The surface covered by this antibody Fv lies on a bacterial Rrf2 family transcriptional regulator. It consists mainly of two helical stretches and their adjoining loops, where a tyrosine and several aliphatic side chains sit among charged residues.

Target sequence: MFSNSSKYALKAVLYLAVNSSESNKILAKNISEPINVPQAYLAKLLQELSRYNIVSSTRGPNGGFYLSGQNKKTTLIEIVNVIDGDNRLNSCLLSLQNCDNEKPCPLHEFAAPFRTDLLKNLENSSIEDLALSVKKGNSFLPL

Starting antibody: VH: QVQLVQSGAEVKKPGASVKVSCKAFGYTFTSRALHWVRQAPGQGLEWVGWILPLAGRENYAQKFQGRVTMTRDTSISTAYMELSRLRSDDTAVYYCARDGPLYPGFDIWGQGTMVTVSS VL: DIQMTQSPSSVSASVGDRVTIACRASESIDDDLNWYQQRPGKAPQLLIYAEDQLQSGVPSRFSGSGSGTDFTLTINSLQPEDFATYYCQQGDSAPYTFGGGTKLEIK

Predicted complex (target, then binder):
């Protein structure tokens, strides 16, 4: 469903939403260790997310990554889109190379309601919403 | 074929506004960022800003902040750049360009739109 | 802003020659450097991204090298179609600035 890159990006952004601030910026090393992602790989994901204003960063000895209030309003679908583009979630259940809404495989219509609901939830959920759920103890950040 | 097709040349007077369009073909319009770059006659390339077509989020070079607006219409796979309060030094070819995921390079460019600002 | 300085501003060379074009960033951009070719009257075309990665469809006579602040585009065995202007661009931080360009003229 999600690529490894998108899973790691989502984990990193949620980690920052829970643990970072403008006064408590977090180095890539200190994100990569708790979420168990290789630091060099995570650094590239964070750079791409920073390019498109999903995360914020500051260079230098007191620098690091954090989420601003505006960053936290980013939806989950936007993060997946920046990392993978929009077609990852339309993957065929049979793993056929050309299966999509225009060239459906036999299982395409079977998966359509699930895919529609997932996309709707990703579009309607912000980082802020999920971070609040974690902070209130209604869910857990998987580490 | 993947391509970006821009609107035609424009001639404007100082103080006016111009809106350039960029229509995407052959790929999912919302899957990639679009950047705008301009080139004054005989000059180099200058980055103006980007738009993420899915959410409509944008970012502008500080030089253009307050004068440029980037928008899109996803139903027709089209991005727009509007530049207001035009001056003679805004005379340039304006390009839209597609960025690739996870690598910072503009792999597909529109043909360019000449905007001429003259009194 | 990160300033990108290209040299030379122009160069004349013969078919078959090896040409190098330099690009220097005012601060480190790691490997976030792109090279573009622009033929007269045409939009730029991506040649190299991420410092040394050749774009699909670009001939292998083009190569990029360098890191940090100093970068080089090399064209081996120059061909007539390589007559163009070449631009470097940093992709590290906005504004994503370009070098001033190097015009390559074929004798």
């Amino acid at each position: 469903m999600f690529s490894n890159s998108s899973k790691y990006a989502l984990k990193a952004v949620l980690y920052l939403a829970v643990n970072s601030s403008e006064s408590n910026k977090i180095l890539a090393k200190n994100i990569s260790e708790p979420i168990n992602v290789p630091q060099a790989y995570l650094a590239k994901l964070l750079q791409e997310l920073s390019r498109y204003n999903i995360v914020s960063s500051t260079r230098g000895p007191n620098g690091g990554f954090y989420l601003s209030g505006q960053n936290k309003k980013t939806t989950l679908i936007e993060i997946v889109n920046v990392i993978d583009g929009d077609n990852r979630l339309n993957s065929c259940l049979l793993s056929l190379q050309n299966c999509d809404n225009e060239k459906p495989c036999p299982l395409h219509e079977f998966a359509a309601p699930f895919r529609t609901d997932l996309l709707k939830n990703l579009e309607n959920s912000s980082i802020e919403d999920l971070a609040l759920s974690v902070k209130k103890g209604n869910s857990f950040l998987p580490l | 074929q993947v391509q970006l097709v821009q609107s035609g040349a424009e001639v404007k007077k100082p103080g006016a506004s111009v809106k350039v369009s960029c229509k995407a073909f052959g790929y999912t319009f919302t899957s990639r960022a679009l950047h705008w770059v301009r080139q004054a006659p005989g000059q180099g390339l200058e980055w103006v800003g980007w738009i993420l077509p899915l959410a409509g989020r944008e970012n502008y070079a500080q030089k253009f902040q307050g004068r440029v607006t980037m928008t899109r219409d996803t139903s027709i796979s089209t991005a727009y750049m509007e530049l207001s309060r035009l001056r003679s030094d805004d005379t340039a070819v304006y390009y839209c360009a597609r960025d690739g995921p996870l690598y910072p390079g503009f792999d597909i460019w529109g043909q360019g739109t000449m905007v001429t600002v003259s009194s | 802003d990160i300033q990108m300085t290209q040299s030379p501003s122009s160069v004349s060379a013969s078919v078959g020659d090896r040409v190098t074009i330099a690009c220097r960033a005012s601060e480190s951009i790691d490997d976030d450097l792109n090279w573009y070719q622009q033929r007269p009257g045409k939009a730029p075309q991506l040649l190299i991204y991420a410092e040394d990665q050749l774009q699909s469809g670009v001939p292998s006579r083009f190569s990029g090298s360098g890191s940090g602040t100093d970068f080089t585009l090399t064209i081996n065995s120059l061909q007539p179609e390589d007559f163009a202007t070449y631009y470097c661009q940093q992709g590290d931080s906005a504004p994503y600035t370009f070098g001033g360009g190097t015009k390559l003229e074929i004798k």

Numbering runs sequentially along each chain. All structures and outcomes here are computed predictions, not measurements. Each mutant is built on the working design, the best so far.

## Mutant 1

Problem: Heavy-chain R57 (CDR-H2) forms a salt bridge with target E78, and light-chain D92 (CDR-L3) forms one with target R59. In the model, do R57G and D92W tighten or loosen the complex?

Solution: They loosen the modelled complex and are dropped. No reliable pose emerges, but losing two salt bridges is a plausible cause.

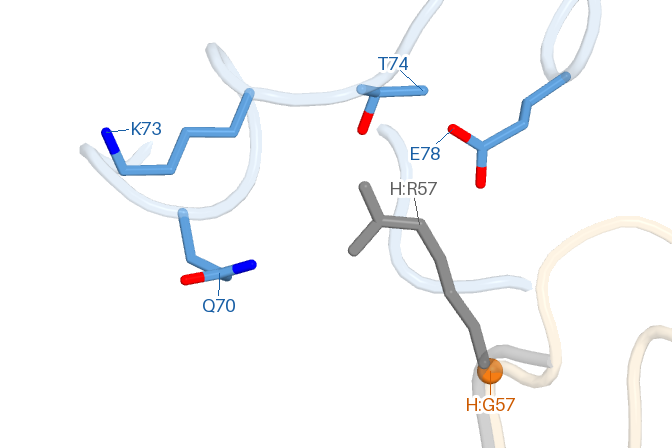
Heavy-chain R57G near target T74 and E78, with the old side chain gray, the new orange and target residues blue. The close-ups each come from a single predicted structure, whose polar contacts are dashed; the text counts only contacts that most of the models share.

## Mutant 2

Problem: Heavy-chain A55 (CDR-H2) rests against target E78. For A55S with light-chain D92W, which removes the bridge to target R59, indicate the direction of any predicted change in binding.

Solution: There is essentially none, and the working design stands. Heavy-chain S55 hydrogen-bonds to target E78, and light-chain W92 gains packing and a backbone hydrogen bond with target Q47. These gains may offset losing the bridge and heavy-chain L52's contact with target V82.

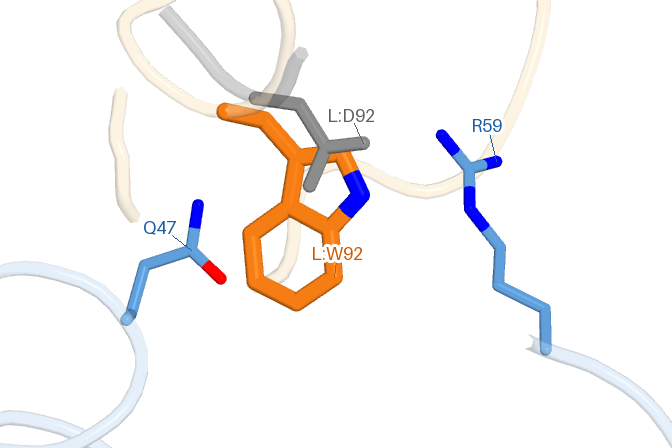
Light-chain D92W with target Q47 and R59.

## Mutant 3

Problem: Heavy-chain T28 (CDR-H1) touches target D86. In CDR-H2, W50 hydrogen-bonds to the target's R51 backbone and lies against its Y52 and N53, while heavy-chain L52 meets target Y52 and V82. Report the expected outcome of T28Y, W50Y and L52V.

Solution: Binding is expected to be greatly impaired, and the swaps are dropped. The pose is uncertain, but smaller CDR-H2 side chains may leave target Y52 poorly covered.

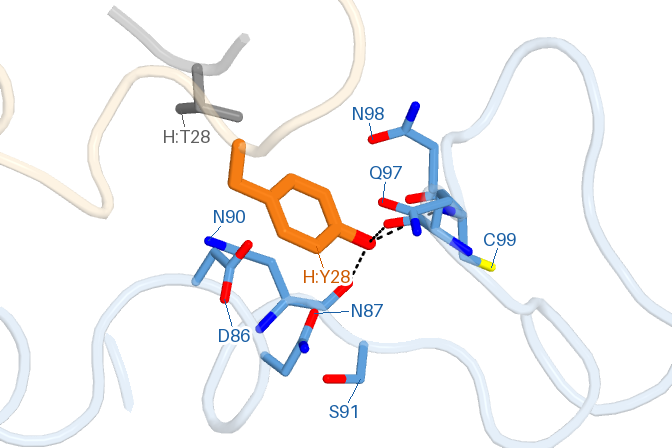
Heavy-chain T28Y near target D86, N87 and N90.

## Mutant 4

Problem: In CDR-H1, heavy-chain A33 touches target Y52 and heavy-chain H35 hydrogen-bonds to it. Heavy-chain R57 pairs with target E78. Do A33W, H35W and R57F tighten or loosen the modelled complex?

Solution: They loosen it severely and are discarded. With no dependable pose, one can only infer that two tryptophans crowd target Y52 while phenylalanine forfeits the charge pair.

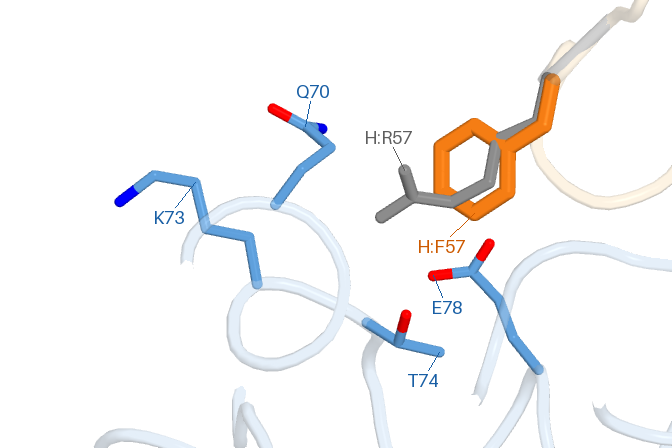
Heavy-chain R57F, laid onto the earlier design's pose, near target T74 and E78.

## Mutant 5

Problem: Heavy-chain W50 covers target Y52, and heavy-chain L54 (CDR-H2) meets target I77 and N81. Heavy-chain D99 (CDR-H3) bonds with the target's R51 and Y52, close to its like-charged E48. For W50M, L54V and D99S, which way does predicted binding move?

Solution: Sharply downward, so none is kept. The model cannot place the antibody reliably, possibly because all three side chains shrink, sacrificing packing and polar bonds together.

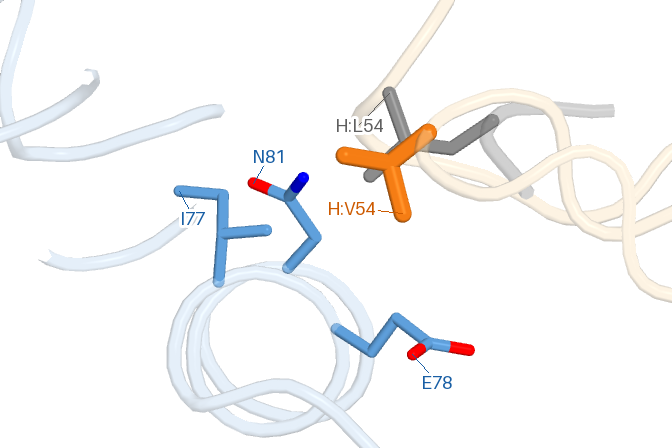
Heavy-chain L54V with target I77, E78 and N81.

## Mutant 6

Problem: Heavy-chain A55 touches target E78, heavy-chain G100 (CDR-H3) grazes target E48, and light-chain D92 pairs with target R59. Report the expected outcome of A55V, G100V and D92W.

Solution: Predicted binding improves, and all three enter the working design. Light-chain W92 lies against target Q47 and R59, with a backbone hydrogen bond to Q47. The valines keep their predecessors' contacts, while heavy-chain W50 loses target N53. D92W brings no gain in its earlier pairings, so one or both valines probably contribute, perhaps by filling space or stiffening a loop.

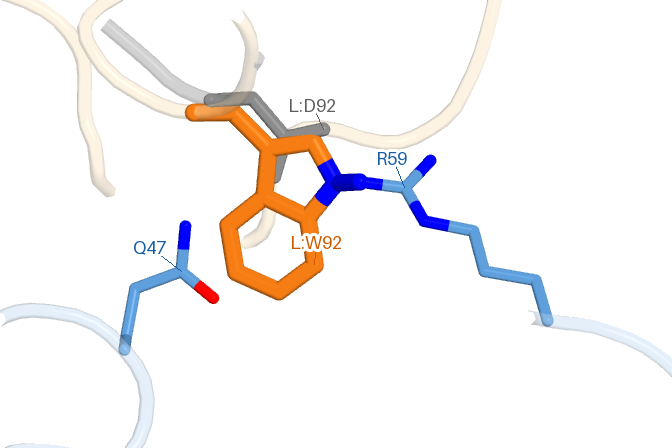
Light-chain D92W beside target Q47 and R59.

## Mutant 7

Problem: Light-chain Y96 (CDR-L3) leans on target R51. In the model, does Y96Q tighten or loosen the complex?

Solution: Neither; the modelled complex is about as tight, and tyrosine stays. Glutamine also reaches target R51, suggesting that this contact does not require a ring.

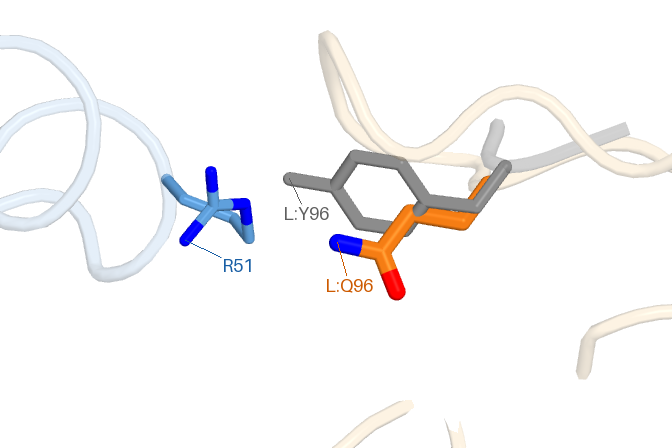
Light-chain Y96Q with target R51.

## Mutant 8

Problem: Heavy-chain W50 engages target R51 and Y52, heavy-chain L54 meets target I77 and N81, and light-chain Y96 touches target R51. For W50V, L54Y and Y96V, indicate the direction of any predicted change.

Solution: Steeply downward, and the swaps are dropped. No trustworthy pose results. Losing the broad tryptophan ring is again a suspect, though the other swaps may share the blame.

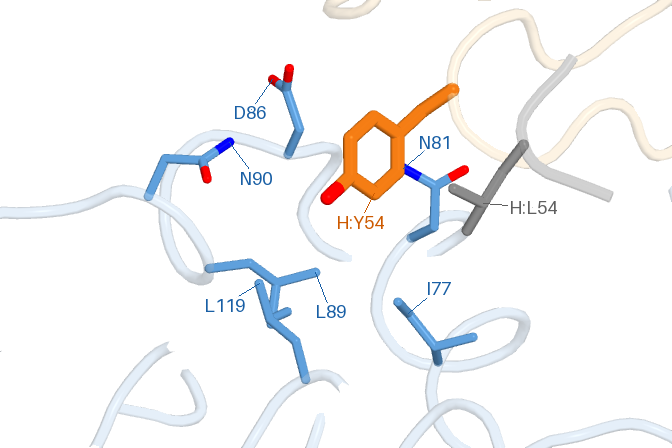
Heavy-chain L54Y near target I77, N81 and L89.

## Mutant 9

Problem: Heavy-chain D99 hydrogen-bonds to target Y52 near target E48, and heavy-chain P101 (CDR-H3) brushes target E48, V82 and I83. Report the expected outcome of D99Y and P101H.

Solution: Predicted binding is impaired, and neither is kept. Heavy-chain Y99 hydrogen-bonds to target E48 and presses against target E48 and Y52. Heavy-chain H101 touches target V82 and G85, bonding to the V82 backbone. These additions apparently fail to repay the lost hydrogen bond to target Y52 or proline's rigidity.

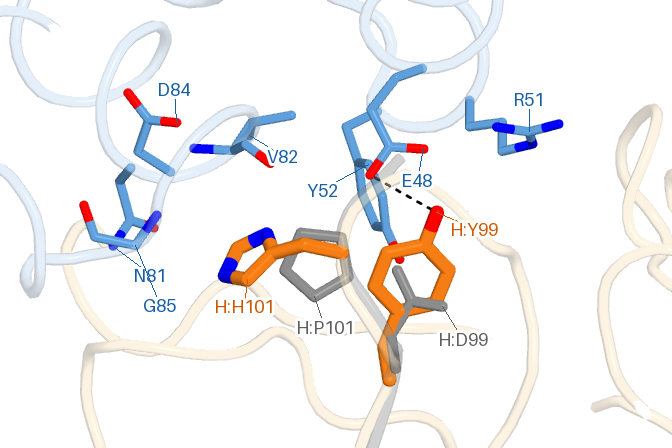
Heavy-chain P101H and D99Y with target E48, Y52, V82 and G85.

## Mutant 10

Problem: Heavy-chain L54 sits against target I77 and N81, and light-chain Y96 against target R51. Do L54I and Y96F tighten or loosen the modelled complex?

Solution: They tighten it, and both join the working design. Their partners are unchanged, so contacts do not explain the gain. A subtly better fit at either position could.

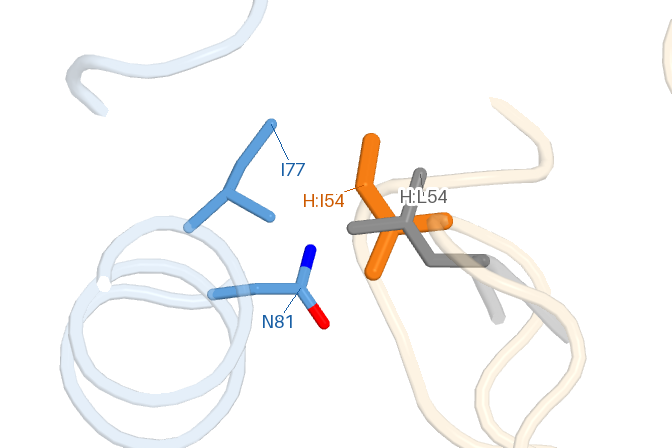
Heavy-chain L54I with target I77 and N81.

## Mutant 11

Problem: Heavy-chain R32 (CDR-H1) forms a salt bridge with target D86, heavy-chain W50 engages target R51 and Y52, and heavy-chain N59 (CDR-H2) skims target N53. For R32Y, W50P and N59D, which way does predicted binding move?

Solution: Far downward, so the working design stands. The pose is unresolved, but proline cannot supply tryptophan's ring or side-chain hydrogen bond and may distort the backbone.

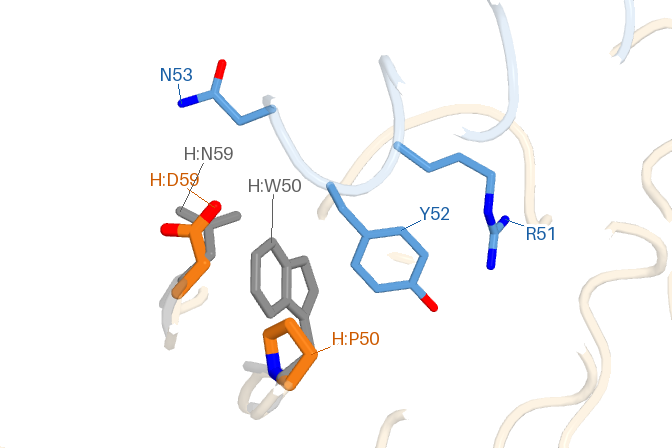
Heavy-chain W50P and N59D with target R51, Y52 and N53.

## Mutant 12

Problem: Heavy-chain R32, V55 and P104 (CDR-H3) contact target D86, E78 and R51, respectively. Report the expected outcome of R32Y, V55I and P104G.

Solution: Predicted binding is comparable, and none is adopted. Heavy-chain Y32 hydrogen-bonds to target D86 and touches target G85, heavy-chain I55 adds target I77, and heavy-chain Y103 gains target Q47. Target R51 loses the proline contact and trades its salt bridge with light-chain D32 for one with heavy-chain D99. Gains and losses seem to cancel.

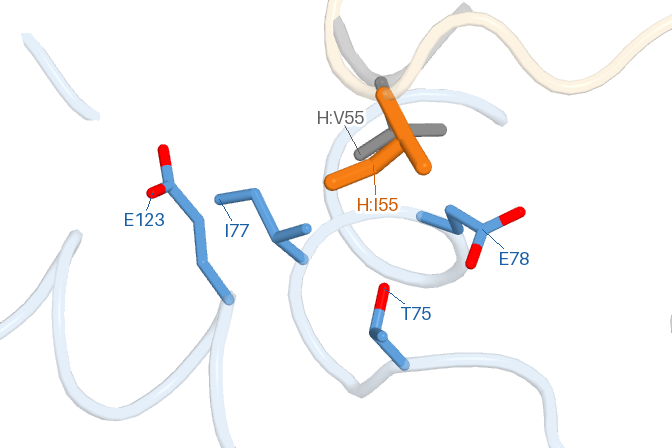
Heavy-chain V55I near target T75, I77 and E78.

## Mutant 13

Problem: Heavy-chain T28 now has no stable target contact, heavy-chain I54 meets target I77 and N81, and heavy-chain P104 rests on target R51. In the model, do T28I, I54L and P104S tighten or loosen the complex?

Solution: They loosen the modelled complex and are dropped. Heavy-chain I28 and S104 only graze target N90 and R51, respectively, while heavy-chain L54 keeps the same partners. Since mutant 12 tolerates losing the proline, the return to leucine may matter, though no swap is isolated.

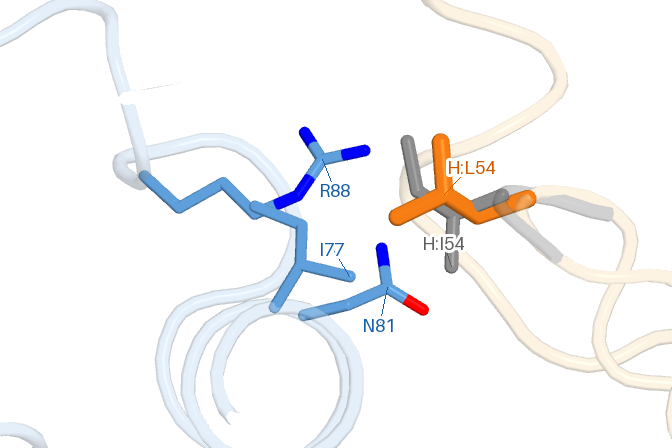
Heavy-chain I54L with target I77, N81 and R88.

## Mutant 14

Problem: Heavy-chain Y103 (CDR-H3) makes only glancing contact with target K44. For Y103E, indicate the direction of any predicted change in binding.

Solution: Upward, and the swap is kept. The glutamate has no lasting target contact, but heavy-chain L102 gains a backbone hydrogen bond with target K44, and heavy-chain W50 regains target N53. The benefit may come from a loop adjustment or longer-range attraction to the lysine.

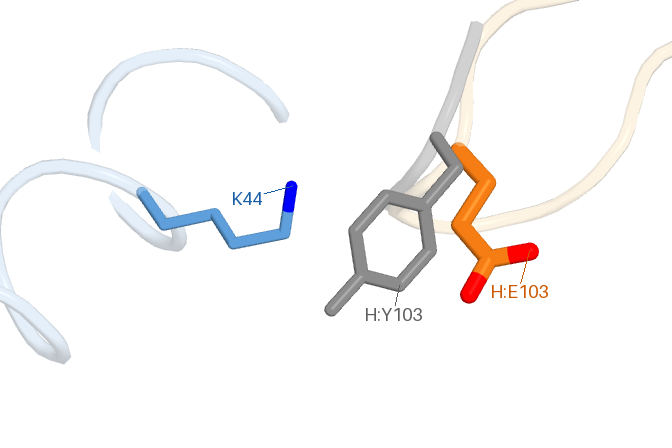
Heavy-chain Y103E with target K44.

## What the target wants

Mutant 14 is the best design overall, predicted to bind far better than the start, with a confidently modelled interface. It carries heavy-chain L54I, A55V, G100V and Y103E, plus light-chain D92W and Y96F.

Final antibody: VH: QVQLVQSGAEVKKPGASVKVSCKAFGYTFTSRALHWVRQAPGQGLEWVGWILPIVGRENYAQKFQGRVTMTRDTSISTAYMELSRLRSDDTAVYYCARDVPLEPGFDIWGQGTMVTVSS VL: DIQMTQSPSSVSASVGDRVTIACRASESIDDDLNWYQQRPGKAPQLLIYAEDQLQSGVPSRFSGSGSGTDFTLTINSLQPEDFATYYCQQGWSAPFTFGGGTKLEIK

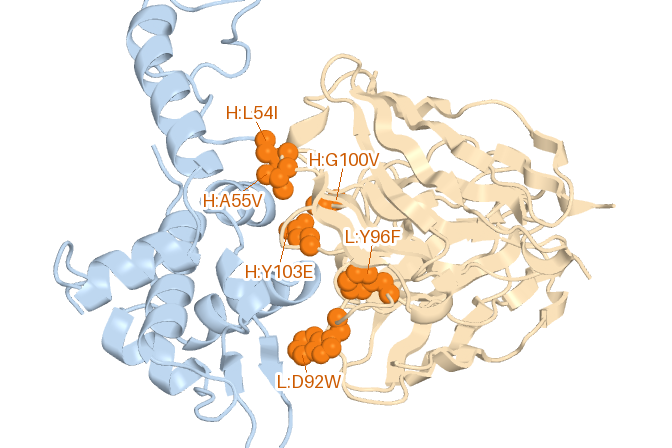
The final complex, with the target pale blue, the binder pale orange and side chains that differ from the start as orange spheres.

The predictions favor surrounding target Y52 with a large aromatic at heavy-chain 50, a small residue at 33, leucine at 52, and hydrogen-bonding H35 and D99. Nearby, they favor branched aliphatic heavy-chain I54 and V55 against target I77, N81 and E78, with heavy-chain R57 answering the charge of E78.

On the light chain, they favor W92 across target Q47 and R59 and F96 against target R51, although glutamine is tolerated at 96. Glutamate at heavy-chain 103 is the only gain traced to a single swap.

The predictions argue against replacing heavy-chain W50 or R57, or adding bulk at heavy-chain 33, 35, 99 and 101, although each of these warnings rests on swaps made in combination.